The target was the PRC-barrel domain-containing protein from Haladaptatus.

Target sequence: MATTDNGSAITTAMATTQITDDDEGKKVVDQTGDEVGIVEEVRHGTAHINPSPGITDKVKSKLGWGDTGEDTYPLQEEMVDSITDDEVRLSQ

Starting antibody Fv, with the heavy (HC) and light (LC) chains each numbered sequentially: VH: EVQLLESGGGLVQPGGSLRLSCAASGFDFSRRHMGWVRQAPGKGLEWVSSIDRRSGETYYADSVKGRFTISRDNSKNTLYLQMNSLRAEDTAVYYCAKGMRFYSSLPFNYWGQGTLVTVSS VL: DIQMTQSPSSLSASVGDRVTITCRASQYIGDSLNWYQQKPGKAPKLLIYSEEYLYSGVPSRFSGSGSGTDFTLTISSLQPEDFATYYCQQSKRYPYTFGQGTKVEIK

Backbone model:
């Protein structure tokens, strides 16, 4: 079952690019399938990603997750390729 | 600010009953799994029970099945633990805990301060 | 049921020491392993979830590693506020069992 909020859609609209708090706890993977983080919290429709400690500084910089002193980073909607039951997949 | 405030603990004789309450605030209670974890004096943590978000399925440790019942009232933002047929080994501090994840009550990312239940003659 | 065994049960350490605590599951749990810190008279606090992820607000000197059945919590340079009891817990399947705890004391 899928639900739609704030819209007039009446079906299982494949909102795989719209992150909701139902997606908290999903792993975030890059375009090659490598884990880069986890959705720690969704606030006001924005996912806040806790970066994997195993990713390189180069990968973090490419994702915009560096040098701010933040525990988590907001995920830009245009970076999301798809959302499955298990993962949030990035276009990069 | 997330807050969890337990109440209802106290001294009770073996075979007696108590009902624990946990008042929750600072988060959407209806969308979170909740649980109870206990700690006997000087001992480690023991998971007791969890309840699915929205009044879903309930789960119990074998040591309490058939005697304890977890429930929630989403209109009052309150979690309950009904404890029947209490035994001396049920003596513990009981913590109310909030699940972090949508699909699981674990990890527990916020905990109350606990309420003491003492079962003795 | 999945049994969680922590080692050691207690340890003594000095400020600045590297501390390592291990946790072993009796069955495969993937990365469904969480770590909590508890100070005397206080409720536990979440440190690490999903094996390696540091919960927001937790100092970076804490780290988690391992997978499957063998897991490690590491404190890279022990601080005065880190003297506490640490618990691992599996969240793969009910009942969600805890390790017996590891007490870290000042030497």
């Amino acid at each position: 079952m899928a639900t739609t909020d704030n819209g007039s859609a009446i079906t299982t609209a494949m909102a795989t690019t719209q992150i909701t708090d139902d997606d908290e706890g999903k792993k975030v993977v890059d375009q090659t399938g490598d884990e880069v983080g986890i959705v720690e919290e969704v606030r006001h429709g924005t996912a806040h990603i806790n970066p994997s400690p195993g990713i390189t500084d180069k990968v973090k910089s490419k994702l915009g997750w560096g040098d701010t002193g933040e525990d988590t980073y907001p995920l830009q909607e245009e970076m999301v390729d798809s959302i499955t039951d298990d993962e949030v997949r990035l276009s990069q | 600010e997330v807050q969890l405030l337990e109440s209802g603990g106290g001294l009770v004789q073996p075979g007696g009953s108590l009902r624990l309450s946990c008042a929750a605030s600072g988060f959407d209670f209806s969308r979170r799994h909740m649980g109870w974890v206990r700690q006997a004096p000087g001992k480690g943590l023991e998971w007791v029970s969890s309840i699915d978000r929205r009044s879903g399925e309930t789960y119990y440790a074998d040591s309490v099945k058939g005697r304890f019942t977890i429930s929630r009232d989403n209109s009052k933002n309150t979690l309950y633990l009904q404890m029947n047929s209490l035994r001396a080994e049920d003596t513990a501090v009981y913590y109310c805990a909030k699940g972090m994840r949508f699909y699981s009550s674990l990890p527990f990312n916020y905990w109350g301060q606990g309420t003491l239940v003492t079962v003795s003659s | 049921d999945i049994q969680m065994t922590q080692s050691p049960s207690s340890l003594s350490a000095s400020v600045g020491d590297r501390v390592t605590i291990t946790c072993r599951a009796s069955q495969y749990i993937g990365d469904s392993l969480n770590w909590y810190q508890q100070k005397p008279g206080k409720a536990p606090k979440l440190l690490i979830y999903s094996e390696e992820y540091l919960y927001s607000g937790v100092p970076s000197r804490f780290s988690g590693s391992g997978s499957g059945t063998d897991f490690t919590l590491t404190i890279s340079s022990l601080q005065p506020e880190d003297f506490a009891t640490y618990y691992c817990q599996q969240s793969k399947r009910y009942p969600y069992t805890f390790g017996q705890g590891t007490k870290v004391e000042i030497k």

All structures and outcomes described here were computed, and none was measured in an experiment.

Round 1 combined LC Asp31Val and LC Tyr49His. Asp31, in CDR-L1, formed a salt bridge with target Lys27, while the framework residue Tyr49 lay against target Ile38 and Glu40 and hydrogen-bonded to Glu40 and Asn50. The variant was predicted to bind far worse than the starting design. It could not be placed reliably on the target. Valine cannot pair with a charge and histidine has less reach than tyrosine, so either edit could have been responsible.

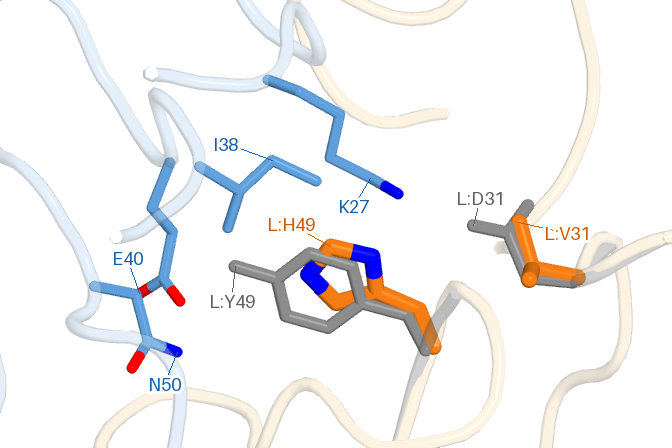
LC Asp31Val and Tyr49His overlaid on the earlier pose near target Lys27, Ile38, Glu40 and Asn50, with old side chains gray, new ones orange and target residues blue. Each close-up shows one of several predicted models, with close polar atoms joined by dashes; some don't hold up in repeat predictions, and the text doesn't count them.

Round 2 tested LC Ser56Asp in CDR-L2, where the serine hydrogen-bonded to target Glu40 and touched Asp71. The edit was predicted to destabilize the complex severely, and no dependable binding arrangement emerged. A carboxylate between these acidic residues would probably be repelled, and it could not donate a hydrogen bond as the hydroxyl did.

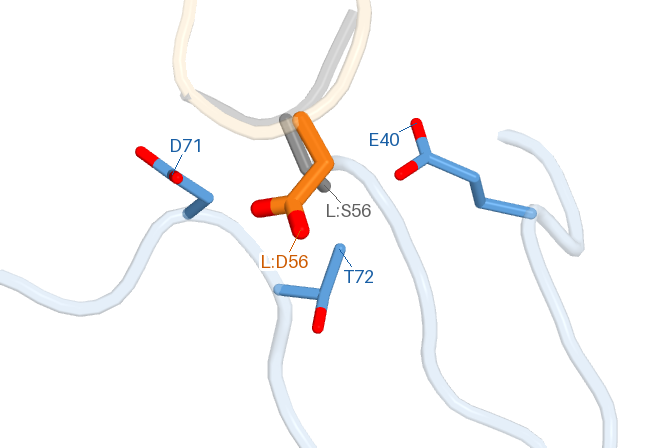
LC Ser56Asp overlaid on the earlier pose near target Glu40, Asp71 and Thr72.

Round 3 paired HC Arg32Lys in CDR-H1 with HC Phe102Lys in CDR-H3. Arg32 formed a salt bridge with target Glu24, and Phe102 rested on target Asp22. Together the edits were predicted to boost binding, and the variant became the working design. Lys32 preserved the bridge, while Lys102 kept its contact with Asp22 and added a salt bridge to it. Elsewhere, LC Tyr53 gained contact with target Pro53, and HC Arg101 lost a hydrogen bond to the target Gly25 backbone. A cation plausibly suited this acidic patch better than an aromatic ring, although neither edit was tested alone.

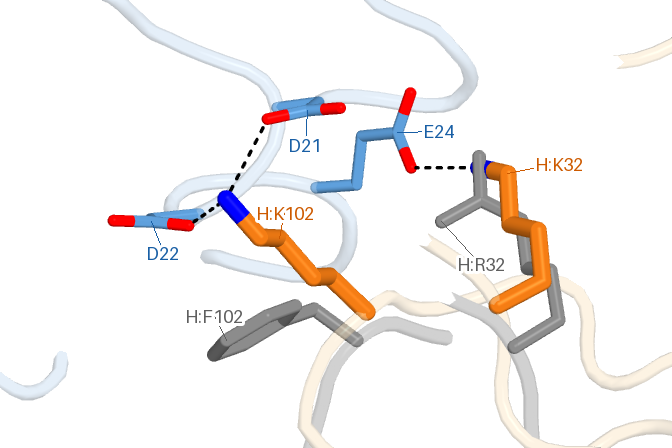
HC Arg32Lys and Phe102Lys with target Asp21, Asp22 and Glu24.

In round 4, the edit was HC Arg101Lys, at a CDR-H3 position that lay against target Gly25. Predicted binding was essentially unchanged, and the edit was not retained. Lysine made the same contact, suggesting that the arginine's guanidinium group offered nothing special here.

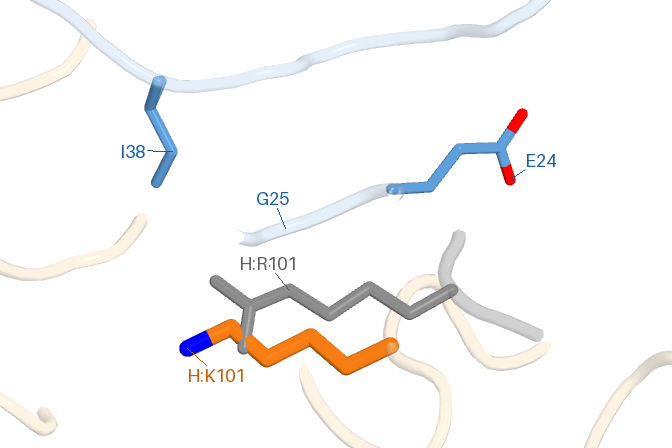
HC Arg101Lys with target Glu24, Gly25 and Ile38.

Round 5 combined HC Arg101Lys, again beside target Gly25, with LC Tyr55Phe, at a CDR-L2 position whose ring leaned on target Glu40. By the score, the variant was level with the working design, which stayed in place. Both new side chains maintained the old contacts. The hydroxyl of Tyr55 therefore appeared dispensable when the ring remained.

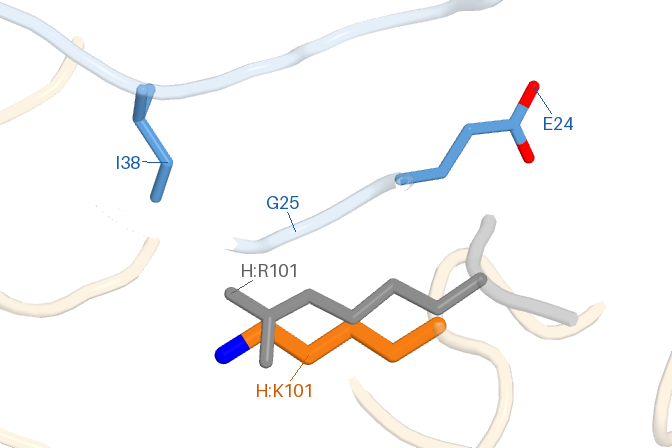
HC Arg101Lys with target Glu24, Gly25 and Ile38.

Round 6 introduced HC Arg31Ser and LC Leu54Arg. Arg31, in CDR-H1, lay against target Asp21 and formed a salt bridge with it; Leu54, in CDR-L2, hydrogen-bonded to target Asn50 through its backbone. The pair was predicted to leave binding about the same and was not carried forward. Ser31 replaced the bridge with a hydrogen bond to Asp21, and Arg54 kept the backbone bond. Both positions seemed tolerant, though opposing effects could have cancelled.

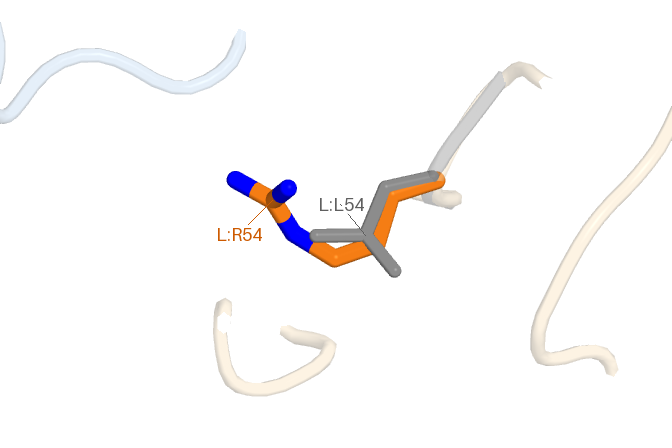
LC Leu54Arg, with no target residue near enough to be drawn.

Round 7 tested HC Tyr103Gly with LC Tyr53Trp. Tyr103, in CDR-H3, only grazed target Asp22. Tyr53, in CDR-L2, nestled among target Lys27, Gly37, Ile38 and Asn50 through Pro53, hydrogen-bonding to Glu35 and the Gly37 backbone. The variant was far inferior by the score. Trp53 covered much the same surface without either hydrogen bond, and Gly103 made no lasting contact. HC Lys102 lost its hold on target Asp22, and the salt bridge to target Asp21 passed from HC Arg31 to HC Lys32. The missing hydroxyl, a more flexible CDR-H3, or both could explain the decline.

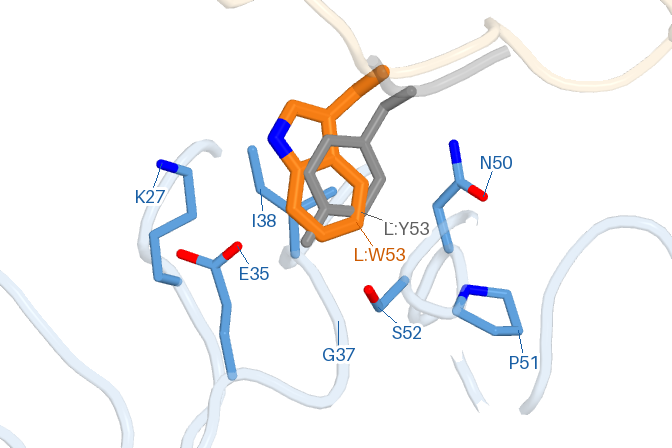
LC Tyr53Trp with target Lys27, Glu35, Gly37, Ile38 and Asn50 through Ser52.

Round 8 brought together LC Tyr55Phe and LC Ser56Glu. Tyr55 contacted target Glu40, while Ser56 hydrogen-bonded to that glutamate and touched target Asp71. Binding was predicted to diminish sharply, and the variant's position on the target was uncertain. Because Phe55 had been tolerated in round 5, Glu56 was the likelier cause. Like aspartate, it replaced a small hydrogen-bond donor with a negative charge in acidic surroundings.

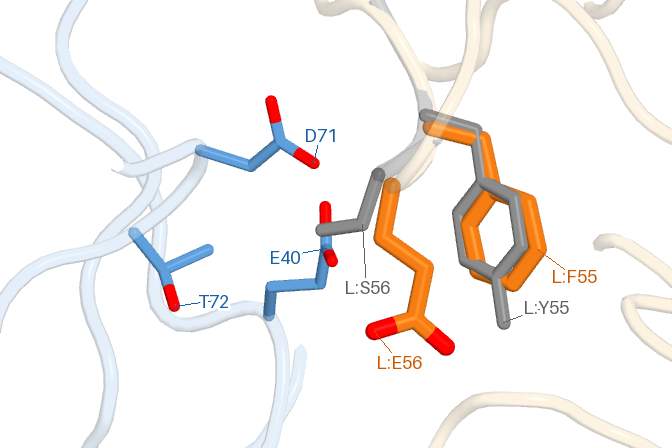
LC Tyr55Phe and Ser56Glu overlaid on the earlier pose near target Glu40, Asp71 and Thr72.

In round 9, the edits were LC Tyr49Gln and LC Tyr55Lys. Both tyrosines lay against target Glu40, and Tyr49 also touched Ile38 and hydrogen-bonded to Glu40 and Asn50. This variant was predicted to bind worse. Gln49 retained only the Ile38 contact, and Lys55 merely brushed Glu40 and Asn50, forming no salt bridge. The HC contacts also rearranged: Lys102 left target Asp22, Arg101 moved from target Gly25 to Asp22, and Lys32 and Met100 reached target Asp21 and Glu24, respectively. Flexible polar side chains apparently could not replace the rings around Glu40.

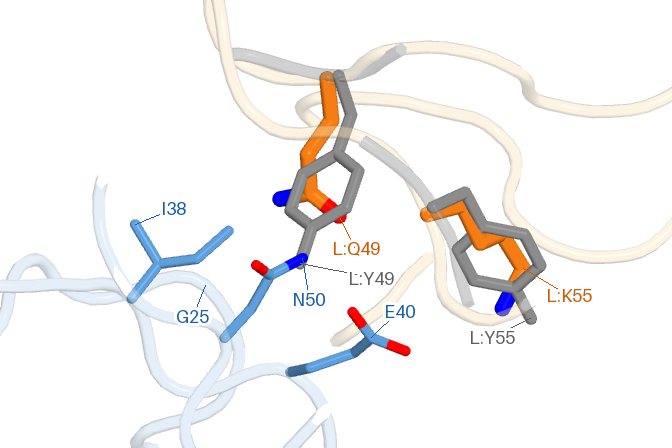
LC Tyr49Gln and Tyr55Lys with target Gly25, Ile38, Glu40 and Asn50.

Round 10 combined LC Tyr49Thr and LC Tyr53Gln. Tyr49 hydrogen-bonded to target Glu40 and Asn50, Tyr53 did so to target Glu35 and Gly37, and both touched target Ile38. The edits were predicted to destabilize the complex greatly. No reliable docking was obtained, probably because the smaller side chains could not reproduce the tyrosines' broad packing and long hydrogen-bonding reach. Their separate effects were unresolved.

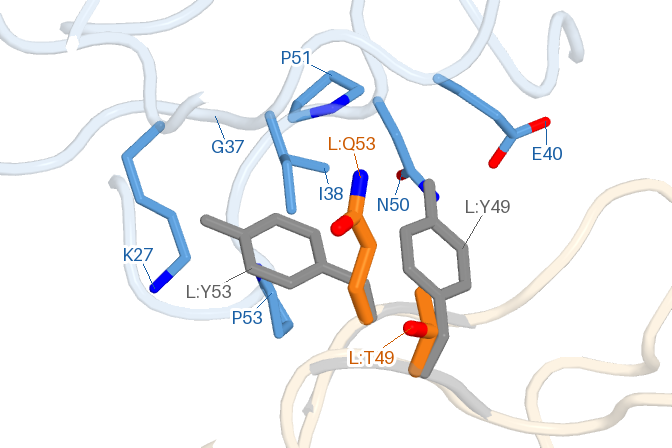
LC Tyr49Thr and Tyr53Gln overlaid on the earlier pose near target Lys27, Gly37, Ile38, Glu40, Asn50, Pro51 and Pro53.

Round 11 paired HC Arg101Gly with LC Tyr53Asn. Arg101 rested on target Gly25, and Tyr53 occupied its site between target Glu35, Ile38 and Pro53. By the score, the result was far inferior to the working design. The binder shifted, leaving Gly101 in faint contact with target Glu24 and Asn53 in faint contact with Ile38. HC Asp28 came close to the like-charged target Asp21, while LC Glu52 moved away from Glu35. Losing the tyrosine probably removed an anchor, although glycine may also have loosened CDR-H3.

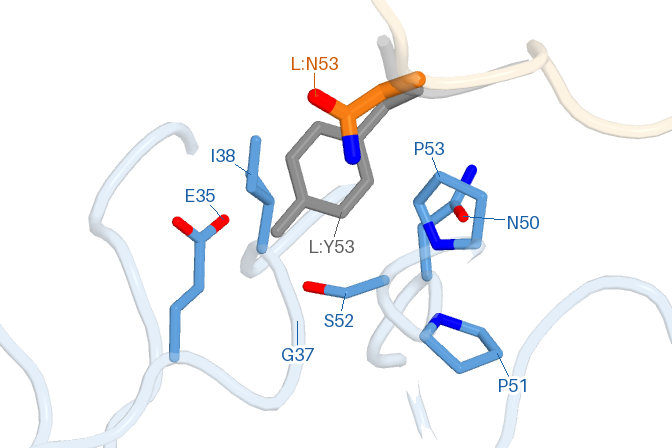
LC Tyr53Asn with target Glu35, Gly37, Ile38 and Asn50 through Pro53.

Round 12 tested LC Glu52Ile in CDR-L2. The glutamate hydrogen-bonded to target Ser52, touched target Pro53 and sat near the negatively charged target Glu35. The edit was predicted to stabilize the complex and entered the working design. Ile52 kept only the Pro53 contact. Relief of charge repulsion, together with a nonpolar partner for the proline ring, evidently outweighed the lost hydrogen bond.

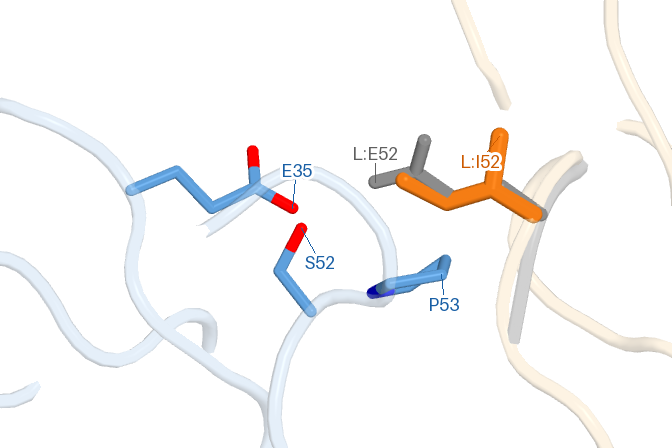
LC Glu52Ile with target Glu35, Ser52 and Pro53.

In round 13, LC Asp31Gln accompanied LC Tyr53Leu. Asp31 formed a salt bridge with target Lys27 but also lay near the like-charged target Glu35. Tyr53 contacted both, along with target Ile38 and its other neighbours. The variant was predicted to bind much worse, and it lacked a well-defined placement. Any relief of repulsion at Glu35 was presumably small beside the removal of the salt bridge and the tyrosine's ring and hydroxyl.

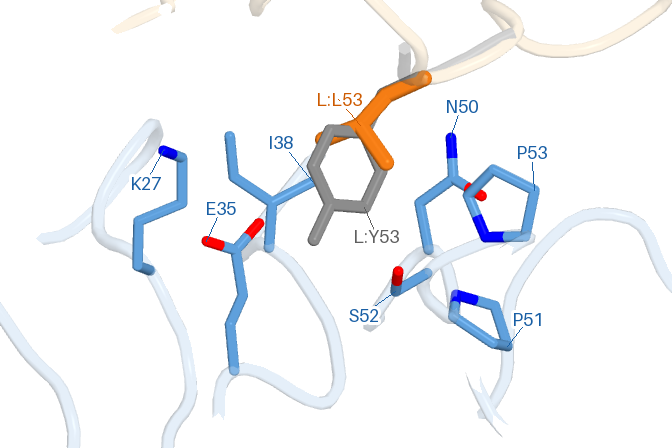
LC Tyr53Leu overlaid on the earlier pose near target Lys27, Glu35, Ile38 and Asn50 through Pro53.

Round 14 combined HC Arg101Lys with LC Leu54Val. Arg101 now only skimmed target Glu24 and Gly25, and Leu54 made its backbone hydrogen bond to target Asn50. The variant was superior by the score, so both edits joined the working design. Lys101 settled against Gly25, and Val54 preserved the backbone bond. The earlier neutrality of Lys101 pointed toward valine, whose branching might steady CDR-L2. However, the design had since changed, valine was not tested alone, and the contacts did not clearly explain the gain.

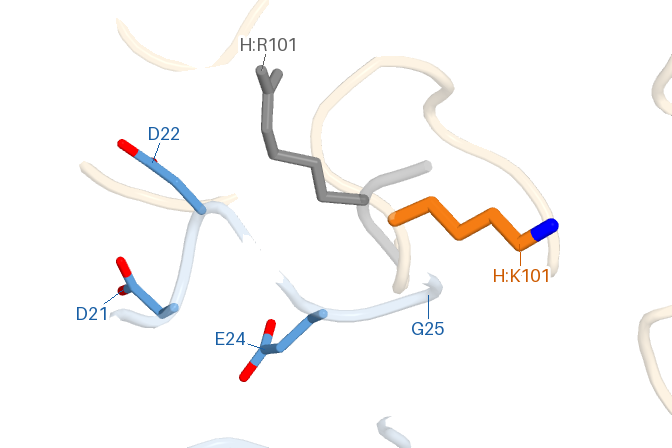
HC Arg101Lys with target Asp21, Asp22, Glu24 and Gly25.

Round 15 tested HC Lys32Arg and LC Tyr53Phe. Lys32 formed a salt bridge with target Glu24, while Tyr53 added hydrogen bonds to target Glu35 and Gly37 to its extensive packing. The pair was predicted to diminish binding greatly. Arg32 bridged to both target Asp21 and Glu24, and Phe53 kept most of the packing but neither hydrogen bond. The absent hydroxyl was the likelier cause, consistent with the tryptophan variant, although the arginine could not be excluded.

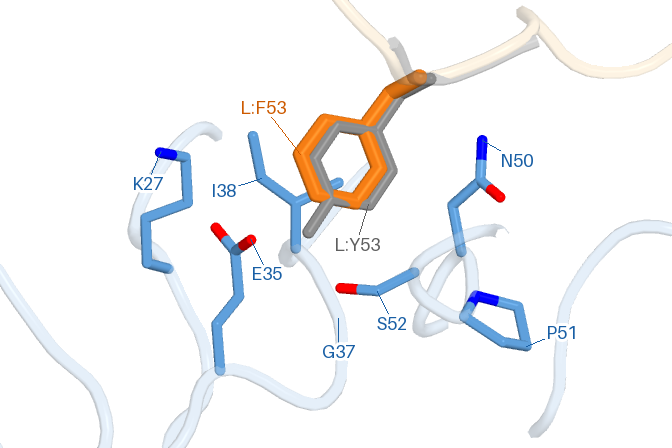
LC Tyr53Phe with target Lys27, Glu35, Gly37, Ile38 and Asn50 through Ser52.

Round 16 tested LC Ser56Leu. The serine hydrogen-bonded to target Glu40 through both backbone and side chain and touched target Asp71. With leucine, the design was predicted to bind far worse. The backbone bond and Asp71 contact survived, but the side-chain bond disappeared, as did the bond from LC Tyr49 to target Asn50. Since acidic and nonpolar replacements had all fared poorly, the site appeared to need serine's small size, its hydroxyl, or both.

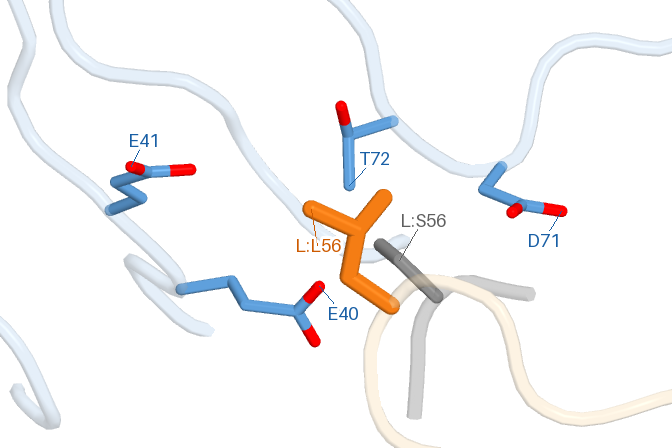
LC Ser56Leu with target Glu40, Glu41, Asp71 and Thr72.

The best design overall came from round 14 and carried HC Arg32Lys, Arg101Lys and Phe102Lys with LC Glu52Ile and Leu54Val. It was far superior to the start by the score, and its interface was modelled with confidence.

Final sequence: VH: EVQLLESGGGLVQPGGSLRLSCAASGFDFSRKHMGWVRQAPGKGLEWVSSIDRRSGETYYADSVKGRFTISRDNSKNTLYLQMNSLRAEDTAVYYCAKGMKKYSSLPFNYWGQGTLVTVSS VL: DIQMTQSPSSLSASVGDRVTITCRASQYIGDSLNWYQQKPGKAPKLLIYSEIYVYSGVPSRFSGSGSGTDFTLTISSLQPEDFATYYCQQSKRYPYTFGQGTKVEIK

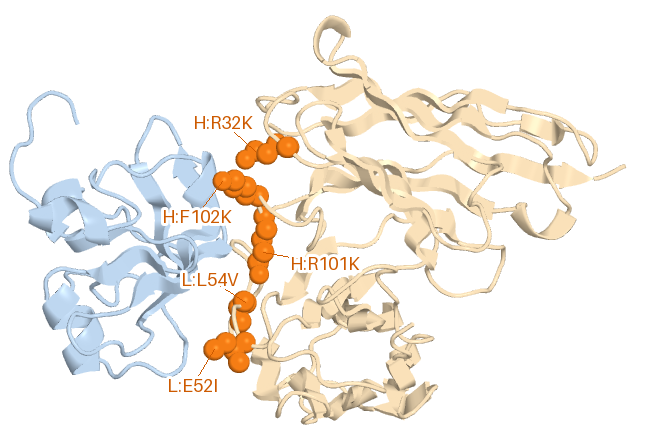
The whole final complex, with the target pale blue, the binder pale orange and side chains that differ from the start as orange spheres.

The predictions favored an interface carried by LC CDR-L2 and the adjoining framework. LC position 53 called for tyrosine, with its ring against the target surface around Ile38 and its hydroxyl available to Glu35 and Gly37. Every variant replacing it fared far worse, although each carried a second edit. Target Glu40 was best met by LC Tyr49, an aromatic ring at LC 55 and serine at LC 56. Nonpolar isoleucine suited LC 52 beside target Pro53, while LC Val54 and Gly57 supplied backbone hydrogen bonds to target Asn50 and Asp71. LC Asp31 paired with target Lys27, though its own importance was never isolated.

At the acidic patch of target Asp21, Asp22 and Glu24, the predictions favored basic HC residues. In the final model, HC Arg31, Lys32 and Arg53 formed the salt bridges, while HC Lys102 lay against Asp22 without its earlier bridge. The changes to avoid, by these predictions, were acidic side chains at LC 52 or 56, bulk at LC 56, and loss of the tyrosines at LC 49 and 53.